Q: What are the target and the starting design, and how do they sit together?

A: The target is a NifU N-terminal domain-containing protein of the NIF system for FeS cluster assembly, from the Microgenomates group: MSDDLYREEILEHYKHPHNFGELSKATVTVREANASCGDLIELQLLVRSGTIVKAKFKGVGCALSLATASILTDDIQGKTVGEALRFDEQQVIALLGTEVSPMRRKCVLLPLRALDKALEKISK

The starting design is a 75-residue minibinder: SEEARLLEELRIAYLAARDRARRRLRERGYSYRAIARADAILKGAWEEGLRALDEGDDRTVDAIVEFFRAVVRNL

Modelled complex:
Amino acid sequence: MSDDLYREEILEHYKHPHNFGELSKATVTVREANASCGDLIELQLLVRSGTIVKAKFKGVGCALSLATASILTDDIQGKTVGEALRFDEQQVIALLGTEVSPMRRKCVLLPLRALDKALEKISK
Amino acid sequence: SEEARLLEELRIAYLAARDRARRRLRERGYSYRAIARADAILKGAWEEGLRALDEGDDRTVDAIVEFFRAVVRNL
Repeated sequence: MSDDLYREEILEHYKHPHNFGELSKATVTVREANASCGDLIELQLLVRSGTIVKAKFKGVGCALSLATASILTDDIQGKTVGEALRFDEQQVIALLGTEVSPMRRKCVLLPLRALDKALEKISK
Repeated sequence: SEEARLLEELRIAYLAARDRARRRLRERGYSYRAIARADAILKGAWEEGLRALDEGDDRTVDAIVEFFRAVVRNL
């Protein structure tokens, strides 16, 4: 089995996802789906004075998308909307610390698409 | 506003401490679990700072900011 897919950090995040659940009060709630495989994420952010102070997500998806959502929602807490908007595909892949095949790329990027959608709604 | 200024100070201090702890513990060869425990401690303090801010308890916010700054200085 490839060590790339089962880095200790990734394994712990998909087995024990951080920030899994829902917010009772949220600035924004968004849903994104991966049309290719039916993965779905619901992402909720609470923003105060331009700072992401809480993030929660729910979803049905592959282990890698779940781990990515867990890692991303940890990383963005404390960042401003502007700082979080600078997250891109390369930074998400770098957070995972592993190569991502073209076929798995949509799974990995689903949480980033949800984040971008949420931040765009806040920025309007 | 004063609340916005304190939140800005709190978040900058938190991110600096979090990033420093992750880097230094990784450099020193600590396991992921040890790094995750440190991360959880810092995140807990961040959440307590947010609660203190909501309650108008500026002294507690300032104490937590100083805790984060001490992490950066000492780690």

Its structures and binding outcomes are all computed predictions, with no affinity measurements behind them.

Two binder helices meet the target. On the first, L7, R11 and L15 lie against target strands and the G78–T80 loop, while E3 pairs with target R48, and R18 and R22 with target D75. On the second, Y32 rests on target E8 and E9, K43 reaches target N19 and D74, W46 and L50 cover target G78 and V53, and D54 pairs with target R48.

Q: What happens to binding if we go with A4Q/Y32R/R33K?

A: It is predicted to weaken. Binder Y32 lies against target E8 and E9, but arginine makes no lasting contact despite its complementary charge. Position 4 loses its faint touch on target S49, position 33 stays unengaged, and the binder sits differently. The missing ring may matter, though the three replacements can't be separated.

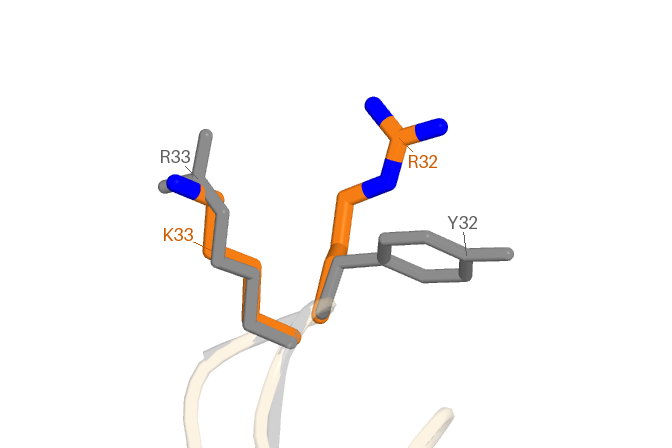
Y32R and R33K, with the old binder overlaid on the new pose; close-ups show old side chains in gray, new ones in orange and target residues, when near enough, in blue. Dashes in these pictures mark polar contacts in a single prediction; only those that persist from model to model count as bonds in the text.

Q: Does R11K/Y14R/R18M outperform the best design so far?

A: No, it is predicted to underperform badly, with no reliable pose. Binder R11 lies across target T51, G78 and T80, hydrogen-bonds to the G78 backbone and forms a salt bridge with E83. Lysine keeps the charge but lacks arginine's flat, branched tip. Binder R18's links to target D74 and D75 and Y14's light touch on Q77 are also at stake, so blame is uncertain.

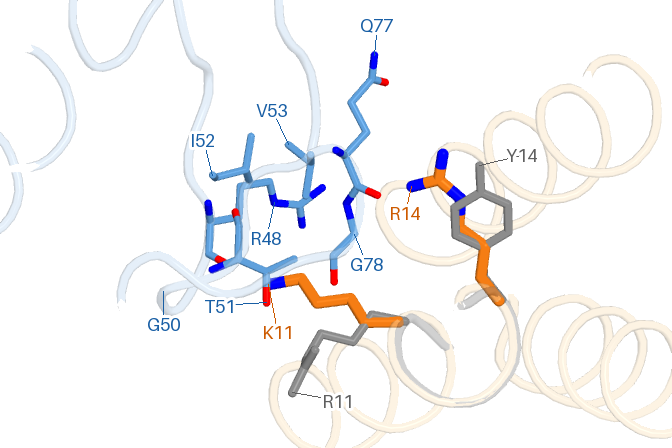
R11K and Y14R, overlaid on the earlier pose near target T51, V53, Q77 and G78.

Q: Does A4D improve binding, or is it a liability?

A: It improves predicted binding. Alanine, near the start of the first helix, only grazes target S49, whereas aspartate hydrogen-bonds to it. A short hydrogen-bond acceptor seems to suit this polar loop residue. A4D is carried forward.

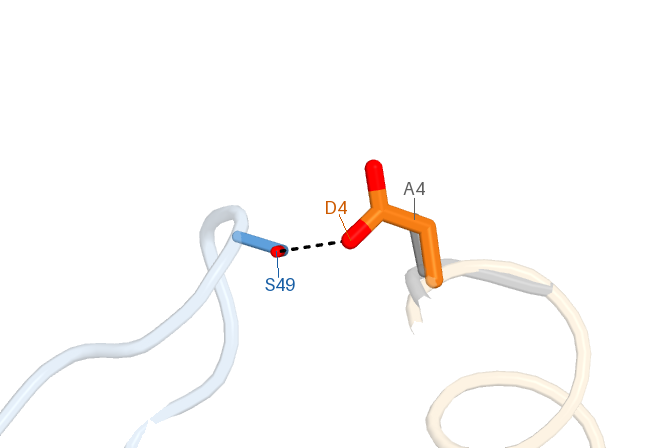
A4D beside target S49.

Q: What happens with D4A/L50Q?

A: Predicted binding gets much weaker. The bond to target S49 disappears, binder position 50 leaves target V53, and the pose changes. D4A merely restores the starting residue, so the new pose points to L50Q. Polar glutamine is probably a poor partner for valine.

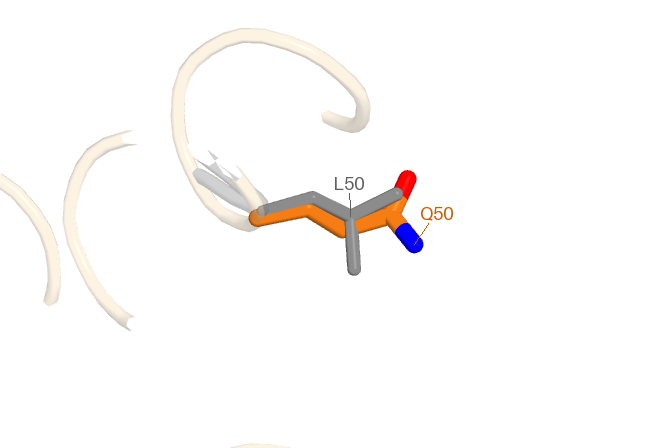
L50Q, with the old binder overlaid on the new pose.

Q: Does D54E outperform the best design so far?

A: No, they are predicted to perform alike. Both acids form a salt bridge with target R48, whose flexible side chain presumably accommodates the extra length. The binder keeps D54.

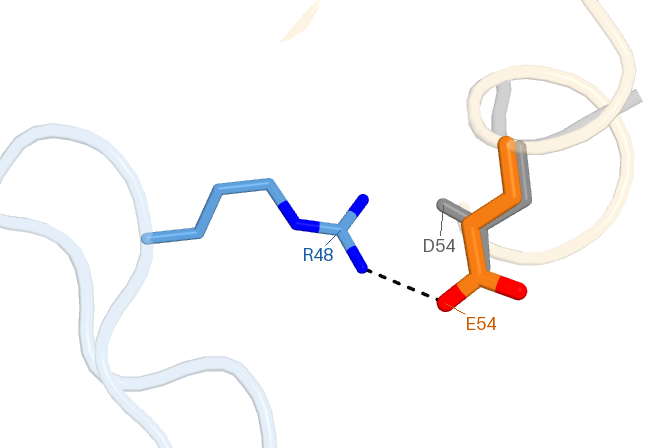
D54E beside target R48.

Q: Is R11N/K43T/W46Q an improvement or a liability?

A: It's a serious liability in the prediction, leaving no dependable pose. Asparagine lacks binder R11's reach and charge. Threonine can't reproduce K43's salt bridge with target D74 and is probably too short to reach N19. Glutamine removes the W46 ring from target V53 and G78. Any of these could contribute.

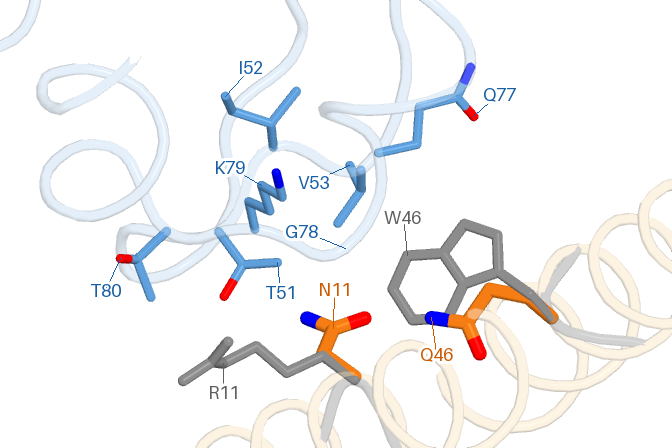
R11N and W46Q, overlaid on the earlier pose near target T51, V53, G78 and T80.

Q: What happens to binding with R11D/R33K/L50V?

A: It is expected to get far weaker, and the binder's placement becomes uncertain. Aspartate puts a negative charge where binder R11 pairs with target E83, and valine shortens the side chain covering target V53. Binder R33 has no stable contact to lose. Charge reversal is a plausible cause, but it isn't isolated.

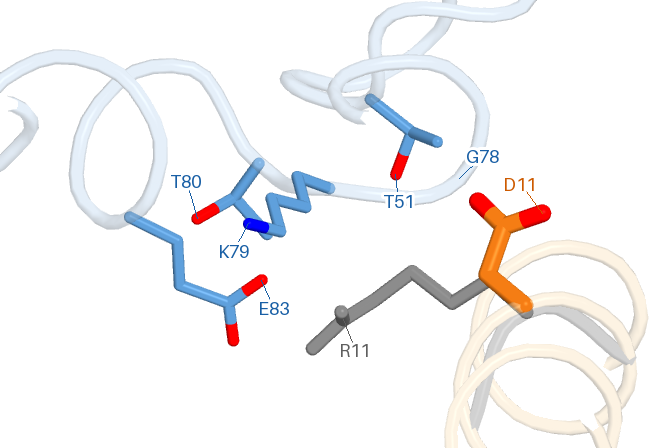
R11D, overlaid on the earlier pose near target T51, G78, T80 and E83.

Q: Does R22A outperform the best design so far?

A: No, it is predicted to fall far behind, without a convincing pose. Binder R22 forms a salt bridge with target D75, which alanine cannot do. The replacement comes alone, so the arginine matters in this design, though perhaps for more than that bridge.

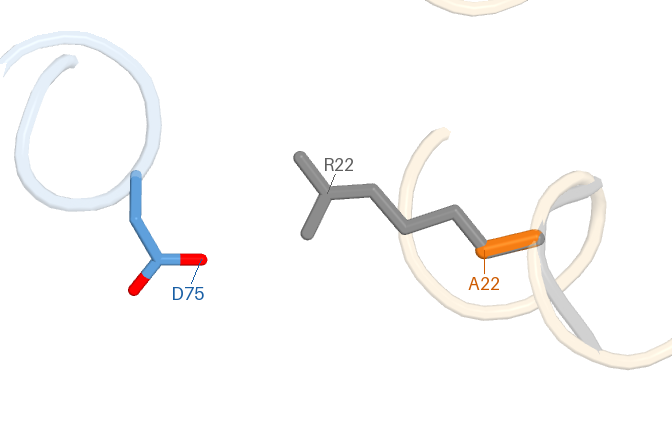
R22A, overlaid on the earlier pose beside target D75.

Q: Does R18M alone improve binding, or is it a liability?

A: Neither; it's predicted to be about neutral. Binder R18 rests on target D75, pairing with its charge and hydrogen-bonding to its backbone, but also sits near the positive target K79. Methionine makes no lasting contact.

Elsewhere, binder R26 gains a salt bridge with target E9 and binder D39 is no longer close to target D74, so gains may offset losses. Binder R22's bridge also goes, which suggests that losing it doesn't fully explain the previous step. R18 stays.

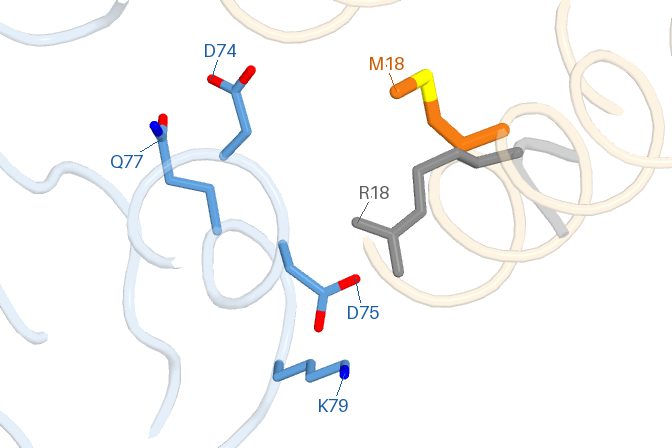
R18M near target D74, D75, Q77 and K79.

Q: What happens if we go with E9A/D39L/I41A?

A: Predicted binding improves. Binder D39, on the second helix, sits near the equally negative target D74, and leucine removes that pairing without adding a contact. Binder positions 9 and 41 stay clear of the target before and after. Reduced repulsion is a reasonable guess, but the credit belongs to the set, and all three are kept.

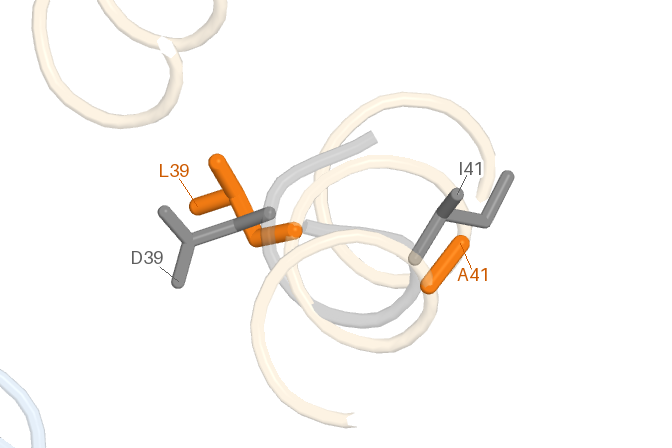
D39L and I41A on the binder.

Q: Does L15I/R18A/D54G outperform the best design so far?

A: No, it is predicted to do far worse, with no trustworthy pose. Binder L15 lies against target G78 and K79, where isoleucine's earlier branching may fit poorly. The other replacements remove the charges that pair with target D75 and R48, and glycine can loosen a helix. Their shares of the loss are unknown.

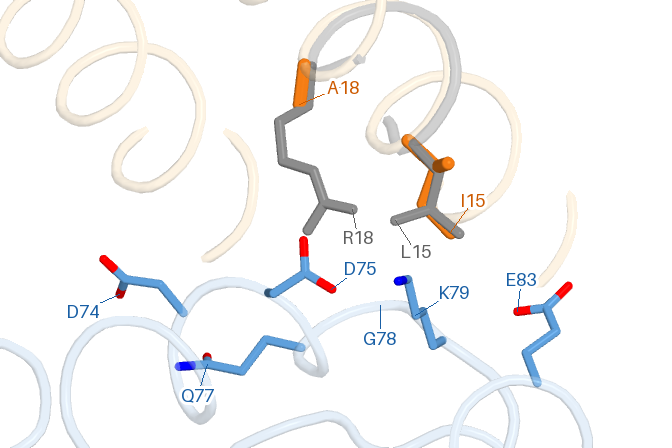
L15I and R18A near target D75, G78 and K79.

Q: Is Y32T an improvement or a liability?

A: It's a large liability for predicted binding. Binder Y32 now spreads across target L5, E8, E9 and E12. Threonine keeps L5 and E8, even adding a hydrogen bond to E8, but loses E9 and E12. Broad coverage of this target helix seems worth more than the added bond.

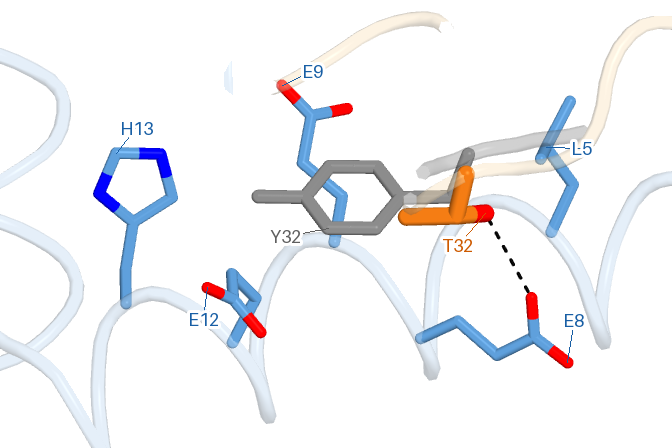
Y32T beside target L5, E8, E9, E12 and H13.

Q: What happens to binding with Y14N/L15H/L50F?

A: It drops sharply in the prediction, and no pose is reliable. Binder Y14 only brushes target Q77. Histidine puts a polar ring where binder L15 meets target G78 and K79, and phenylalanine adds bulk against target V53. Either could spoil the fit, but no replacement is singled out.

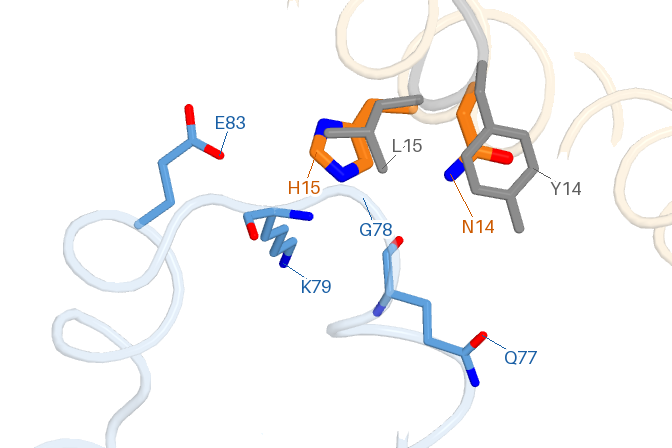
L15H and Y14N, overlaid on the earlier pose near target Q77, G78, K79 and E83.

Q: Does L53F outperform the best design so far?

A: No, it is predicted to underperform severely, lacking a credible pose. Binder L53 rests against target R48, the salt-bridge partner of binder E3 and D54. A larger, rigid ring may crowd that arrangement or disturb the binder's own packing.

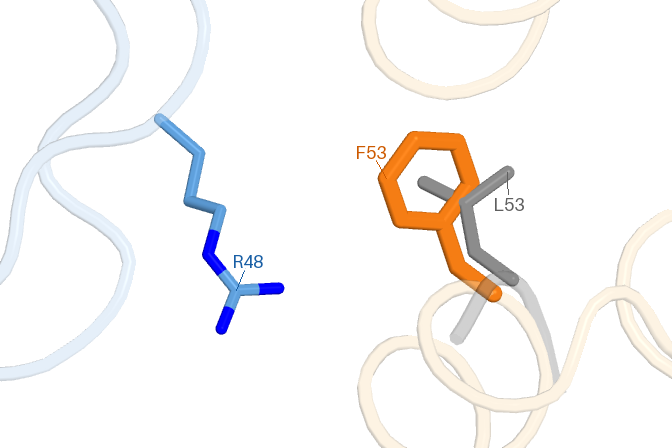
L53F beside target R48.

Q: Does Y14E/R33Y improve binding, or is it a liability?

A: It's predicted to be a major liability. Binder position 14 still grazes target Q77, and position 33 goes from brushing target E8 to brushing E8 and E12. Meanwhile binder R18 gives up its packing and salt bridge with target D75, moves away from K79 and bonds to the Q77 backbone.

Since R18M is tolerated, that shift doesn't readily explain the loss. Both replacements make the binder more negative near acidic target patches, which may contribute.

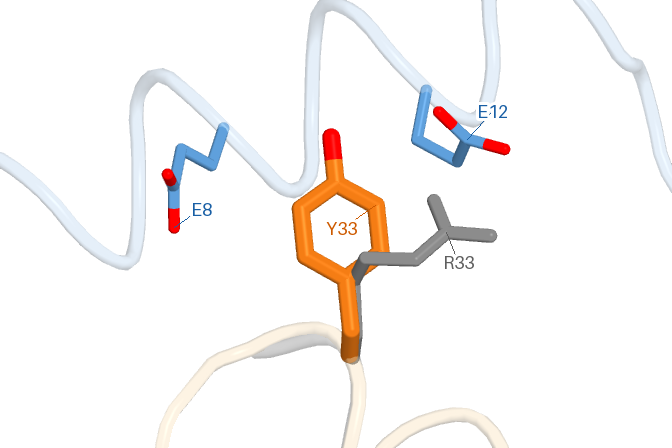
R33Y near target E8 and E12.

Q: What happens if we go with L6K/E48R?

A: Binding is predicted to improve, and both replacements are kept. Neither binder position holds a contact with the target before or after, so contacts don't explain the gain. Added positive charge might suit the target's acidic patches, or the binder's own helices might benefit.

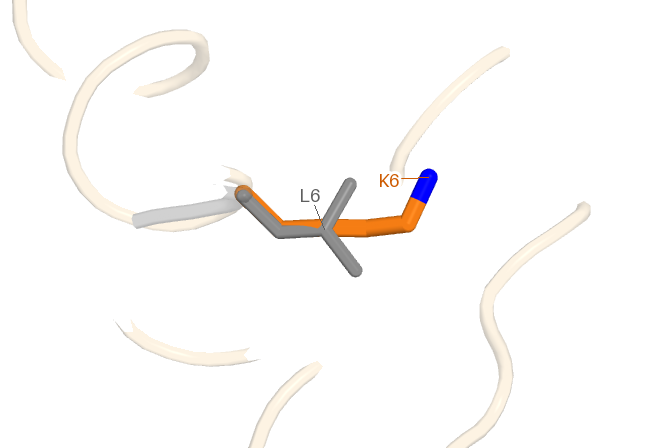
L6K on the binder.

Q: Does W46V outperform the best design so far?

A: No, it is predicted to do far worse, with no well-defined pose. Binder W46 spans target V53 and G78, where glycine's lack of a side chain lets a flat ring approach the backbone. Valine is hydrophobic too, but probably too small to cover that surface.

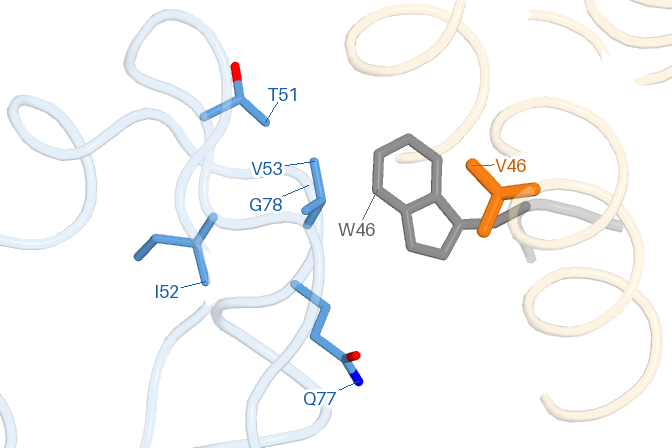
W46V, overlaid on the earlier pose near target T51, V53, Q77 and G78.

Q: Which design comes out best overall?

A: The one carrying A4D/L6K/E9A/D39L/I41A/E48R: SEEDRKLEALRIAYLAARDRARRRLRERGYSYRAIARALAALKGAWERGLRALDEGDDRTVDAIVEFFRAVVRNL

It is predicted to bind far better than the start, with a confidently modelled interface. Of its replacements, only D4 contacts the target steadily. Binder R26 also lies against target M1 and L5 and pairs with target E9.

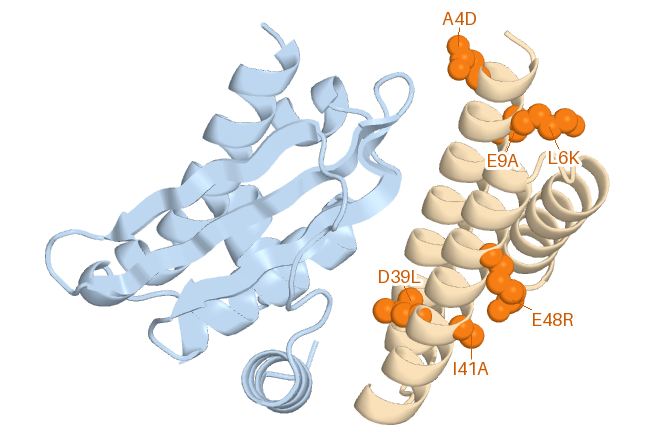
The final complex, with the target in pale blue, the binder in pale orange and side chains that differ from the start as orange spheres.

Q: What does this target want from a binder?

A: The predictions favor broad rings at binder positions 32 and 46: tyrosine along the target's L5–E12 helix, and tryptophan over target V53 and G78. They favor leucine at 50 against target V53 and at 53 beside target R48. Binder R11 and L15 hold the target's G78–T80 loop, though they are only ever replaced alongside other residues.

Around that core, the predictions favor aspartate at binder position 4 for target S49, and acids facing target R48, with either length tolerated at 54. Binder R26 and K43 supply positive charge for target E9 and D74. R22 is worth keeping despite lacking a steady contact in the final model, whereas R18 can give way to methionine.

They argue against shrinking the rings, enlarging binder L53 or making L50 polar and, more tentatively, against adding negative charge near the target's acidic patches.